# Reading a nanobody interface on ribosomal protein bL21

A phenylalanine sits on a strand of our target, the bacterial large ribosomal subunit protein bL21, among arginines, acids and hydrophobic side chains. What should a 115-residue nanobody offer such a surface? Every structure and binding effect here is computed, and nothing has been measured.

Target: MSYAIIETGGKQYRVEVGRFYDVELLEAEPDSKLTIDKVLFANLDGDISIGQPIVDNASVEVTVLRHLKAKKVIVYKMRPKKKTRRKNGHRQPLSRIMVEAINLSGKAA

Starting nanobody: QVQLQESGGGLVQPGGSLRLSCAASGSISGIDAMGWYRQPPGKQREWVATIIISGKPVYADSVKGRFAISRDNAKNTVYLQMNDLKPEDTAVYYCNARDDDGESWGQGTQVTVSS

Numbering runs sequentially along each chain, with no antibody scheme. Each round tests swaps on the incumbent, the best design so far.

## V58K+E103W

What happens with V58K in CDR2 and E103W in CDR3 together? Computed binding goes down sharply. The binder's Val58 rested against target Met98 and Glu100, and its Glu103 formed a salt bridge with target Arg19. The variant has no reliable placement, and neither swap can be singled out.

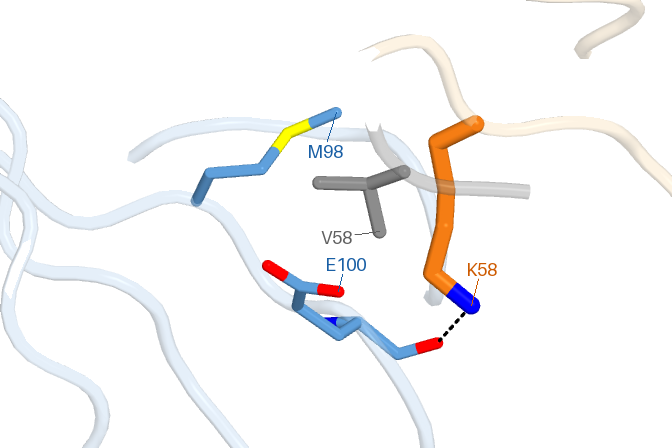
V58K with target Met98 and Glu100, showing the old side chain in gray, the new in orange and target residues in blue. Each close-up shows one of several predicted models, with close polar atoms joined by dashes; a bond that most other predictions lack is treated as absent in the text.

## S54G

Does CDR2 accept S54G? It scores far below the incumbent. Glycine lacks the hydroxyl with which Ser54 hydrogen-bonded to target Asp31. The pose shifts, and binder Asp32 loses its salt bridges to target Arg66 and Arg96, suggesting that the serine helps position the nanobody.

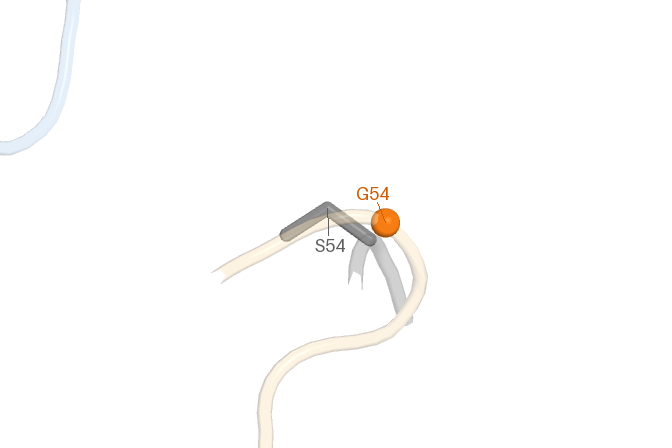
S54G, with the old binder laid onto the new pose and no target residue near enough to draw.

## E103D

How does E103D fare alone? It is predicted to be severely damaging. The shorter acid only grazes target Arg19, losing the salt bridge, and the bridge from binder Arg98 to target Asp22 goes too. In this design, reach seems to matter.

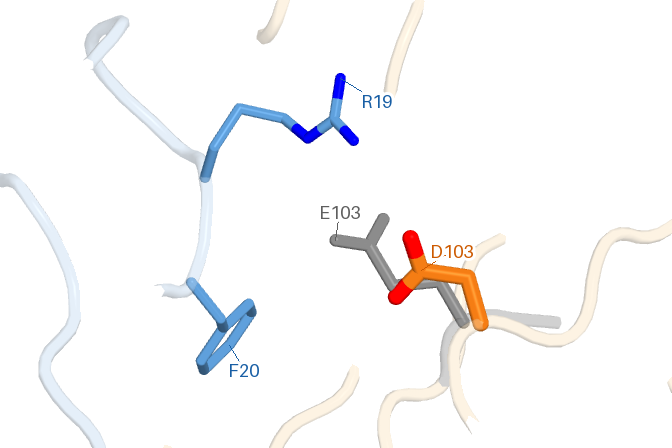
E103D with target Arg19 and Phe20.

## V58I

What does an extra carbon do in V58I? Computed binding goes up, giving a new incumbent. Valine touched target Met98 and Glu100, whereas isoleucine meets Thr63 and Glu100. Binder Ile52 trades target Thr63 for Asp31. The larger hydrophobic group probably fits these strands better.

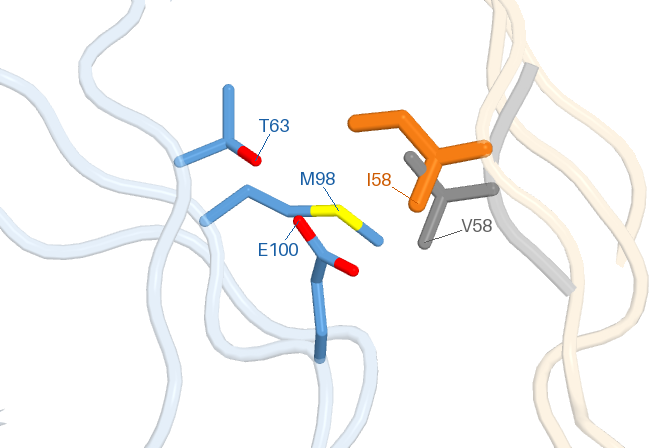
V58I with target Thr63, Met98 and Glu100.

## R98H

What about R98H in CDR3? It is predicted to be advantageous and is carried forward. Histidine keeps the arginine's contacts with target Phe20 and Arg96 but gives up the salt bridge to Asp22. Being mostly neutral, it plausibly relieves repulsion from Arg96, while its ring suits Phe20.

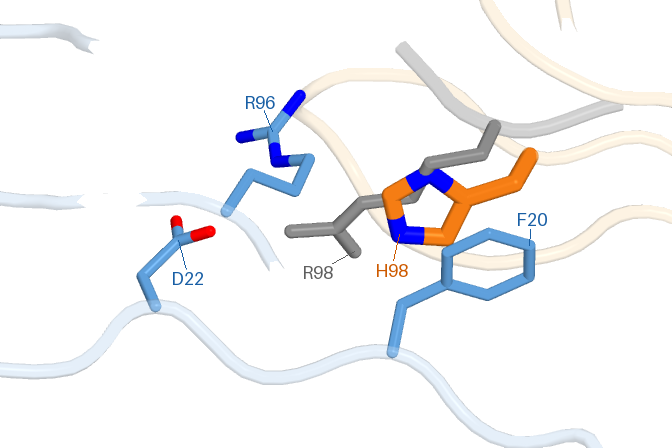
R98H with target Phe20, Asp22 and Arg96.

## I53R

Where does I53R in CDR2 leave us? Computed binding holds level, so the incumbent stays. Ile53 had no consistent partner, and arginine brings a like charge near target Arg66. Binder Asp32 gains packing against Arg66 while both contacts from CDR2 positions 50 and 58 to target Met98 lapse, so gains and losses may cancel.

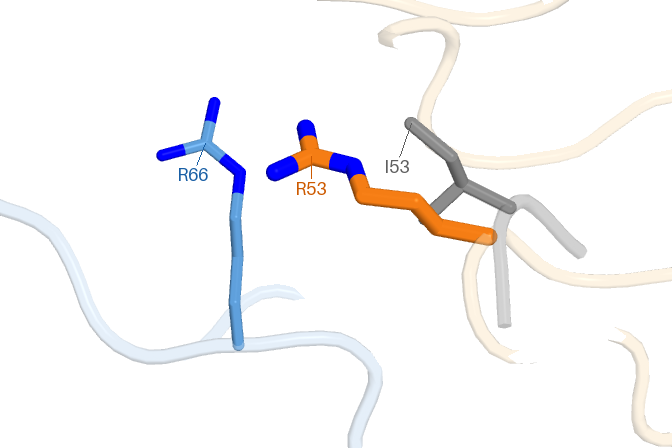
I53R with target Arg66.

## T50M

Is there room in CDR2 for T50M? The variant scores below the incumbent. Threonine touched target Met98, and methionine adds Phe20, but binder Ile58 loses Met98. The longer chain may crowd the patch.

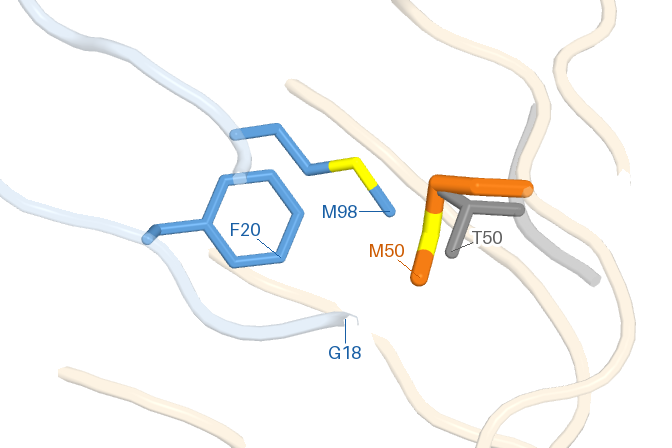
T50M with target Gly18, Phe20 and Met98.

## I53R+E103D

What do I53R and E103D do in combination? Computed binding goes up, and the pair enters the incumbent. The previously unengaged position 53 now lies near target Arg66, and position 103 exchanges its Arg19 salt bridge for a glancing touch on Phe20.

The contacts do not explain the gain. I53R alone was neutral, and E103D was damaging before V58I and R98H arrived, so a swap's effect evidently depends on its company.

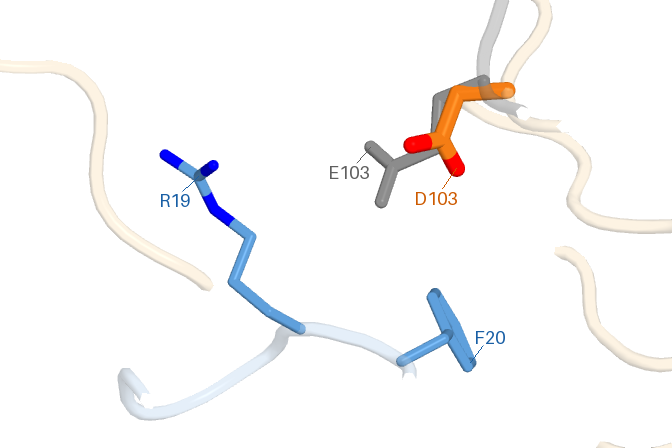
E103D with target Arg19 and Phe20.

## I52V

How does CDR2 respond to I52V? Computed binding goes down. Isoleucine spanned target Asp31 and Leu65, but valine reaches only Leu65 and is probably too short to fill the space.

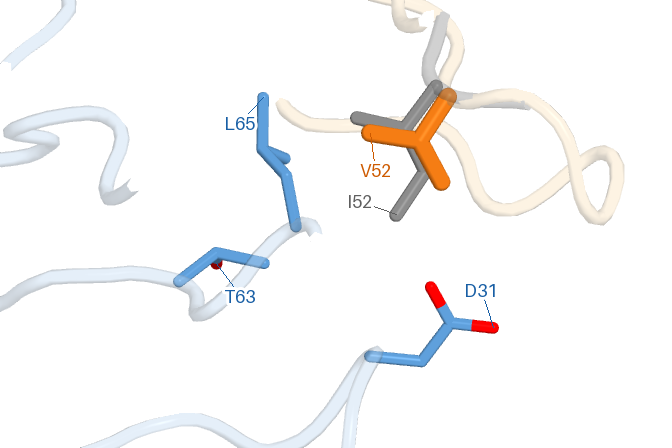
I52V with target Asp31, Thr63 and Leu65.

## I52L

And I52L? It is predicted to be tolerated, without displacing the incumbent. Leucine retains both target Asp31 and Leu65, although contacts with Val17 and Thr63 lapse elsewhere. Hydrophobic size seems to count here more than branching.

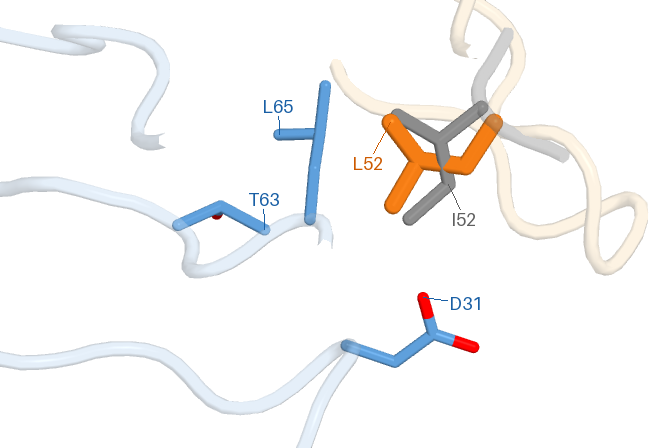
I52L with target Asp31, Thr63 and Leu65.

## D32E

What follows from D32E in CDR1? Computed binding drops steeply. Glutamate preserves the aspartate's salt bridges to target Arg66 and Arg96, yet binder Ile52 and Ser54 both lose target Asp31. Accommodating the longer acid may pull CDR2 out of register.

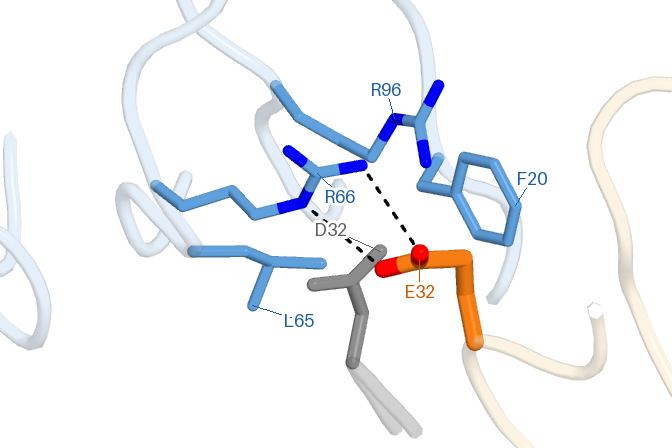
D32E with target Phe20, Leu65, Arg66 and Arg96.

## S54N

Can S54N serve in CDR2? It scores below the incumbent. Asparagine merely brushes target Asp31, where serine made a hydrogen bond, and binder Lys56 loses its own bond to that residue's backbone. The amide is polar but perhaps too bulky.

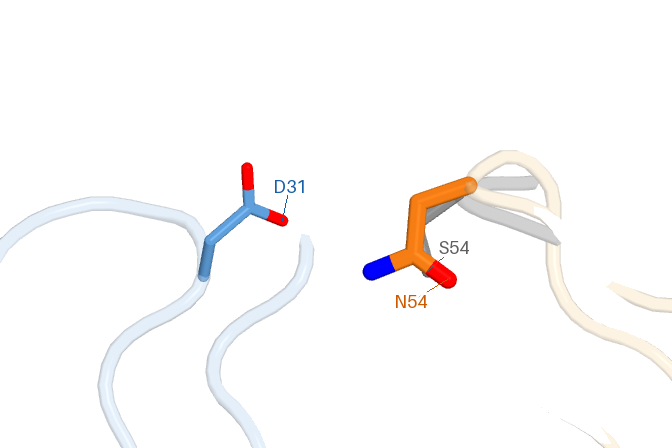
S54N with target Asp31, the old binder laid onto the new pose.

## D32G

What does D32G do to the interface? The swap is predicted to be very damaging. Glycine removes the carboxylate that paired with target Arg66 and Arg96, and no dependable pose emerges. Losing that anchor, perhaps with added loop flexibility, is the likely cause.

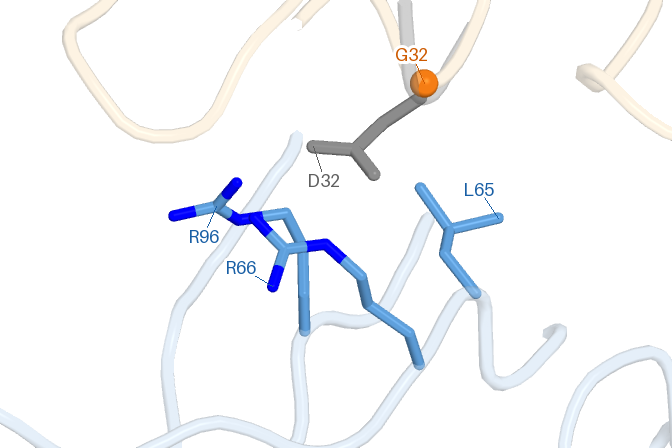
D32G with target Leu65, Arg66 and Arg96, the variant laid onto the earlier design's pose.

## S54E

How is S54E received? It scores far below the incumbent. Serine's hydrogen bond gives way to a negative charge beside target Asp31, and binder Lys56 again loses its backbone bond. Repulsion probably compounds the poor fit.

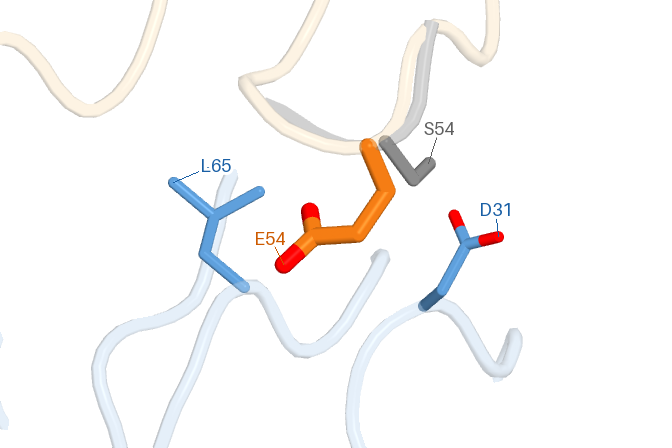
S54E with target Asp31 and Leu65.

## K56P

What of K56P, further along CDR2? Computed binding falls a long way. Lysine hydrogen-bonded to the backbone of target Asp31, while proline has no donor and finds no lasting partner. Framework Trp47 also loses target Met98 and Glu100, and framework Tyr37 its bond to target Gly18, so the rigid ring may disturb the whole fit.

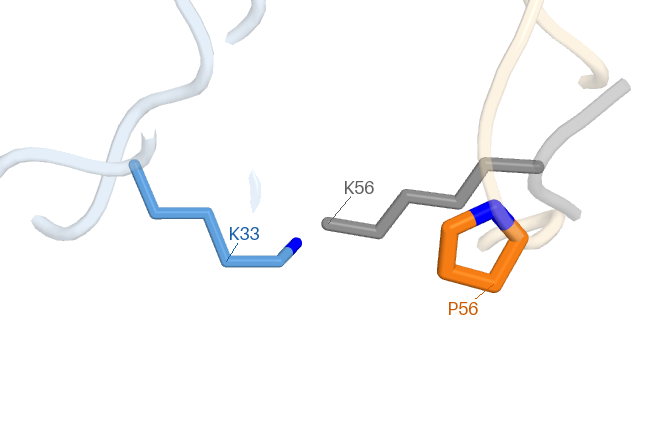
K56P with target Lys33, the old binder laid onto the new pose.

## A33M+I52K

How do A33M in CDR1 and I52K in CDR2 perform together? They are predicted to be heavily damaging. Ala33 lay against target Phe20, and Ile52 against Asp31 and Leu65, but the variant cannot be placed with confidence. Added bulk or a charge beside Leu65 could be responsible, and this round cannot separate them.

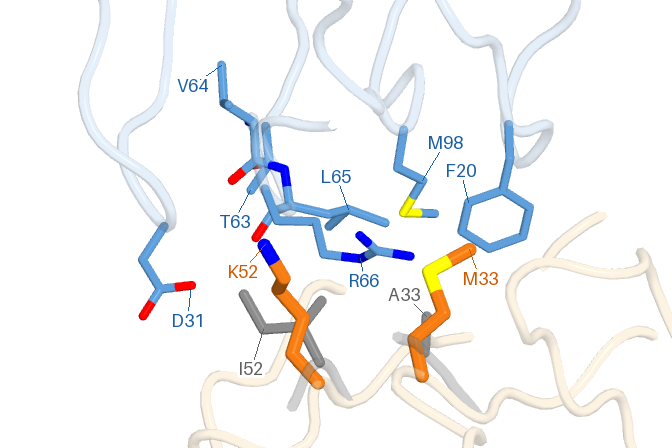
A33M+I52K with target Phe20, Asp31, Thr63, Val64, Leu65, Arg66 and Met98, the variant laid onto the earlier design's pose.

## H98R

What if H98R restores the original residue? Computed binding goes down markedly. Arginine keeps histidine's contact with target Phe20 and adds a backbone hydrogen bond there, but now sits near target Arg19. In both settings, its charge seems to run into a target arginine.

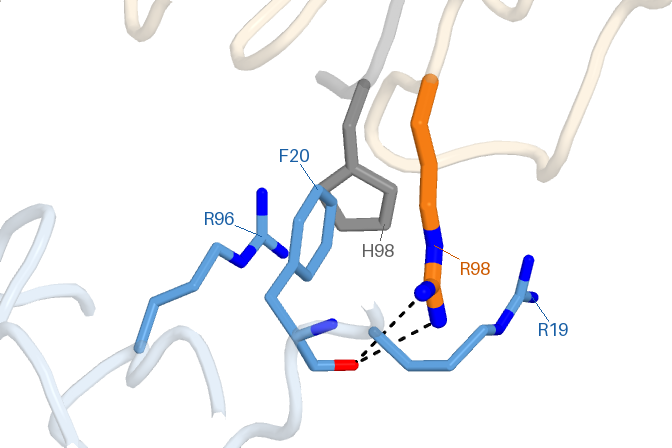
H98R with target Arg19, Phe20 and Arg96.

## D32S

How does D32S compare? It scores below the incumbent. Serine hydrogen-bonds to target Arg96, apparently only a partial substitute for aspartate's salt bridges to both Arg66 and Arg96.

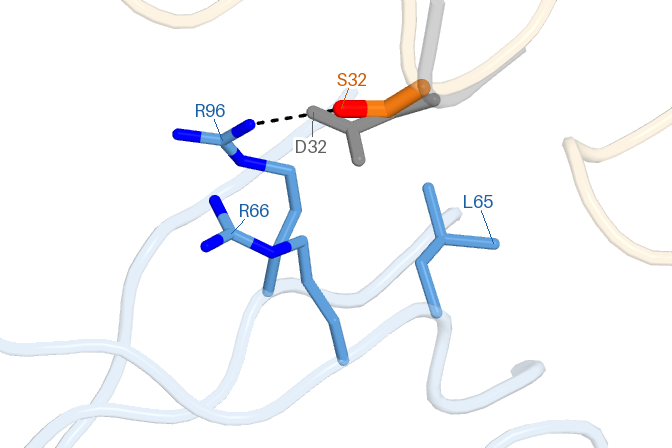
D32S with target Leu65, Arg66 and Arg96.

## What does this target want?

The best design overall carries I53R+V58I+R98H+E103D. Its computed binding is far above that of the start, and its modelled interface is confident.

Final nanobody: QVQLQESGGGLVQPGGSLRLSCAASGSISGIDAMGWYRQPPGKQREWVATIIRSGKPIYADSVKGRFAISRDNAKNTVYLQMNDLKPEDTAVYYCNAHDDDGDSWGQGTQVTVSS

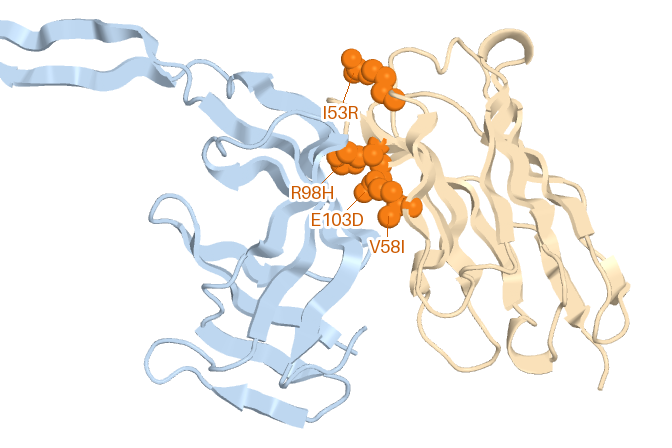
The final complex, with the target pale blue, the binder pale orange and side chains that differ from the start as orange spheres.

The predictions favor acids facing target Arg66 and Arg96, supplied by binder Asp32 and Asp100. At position 32, both charge and length appear to matter. Around target Asp31, they favor the binder's small Ser54 and hydrogen-bonding Lys56, with isoleucine or leucine at 52 reaching target Leu65.

On the neighbouring strands, they favor binder Ile58 against target Thr63 and Glu100, compact Thr50 against Met98, and His98 against Phe20. Binder Ala33, Tyr37 and Trp47 complete this face, though neither they nor Asp100 were tested individually. Arg53 and Asp103 are supported only as a pair in this background.

The predictions argue against arginine at binder position 98, an acid at 54, glycine at 32 or 54, proline at 56, methionine at 50 and valine at 52.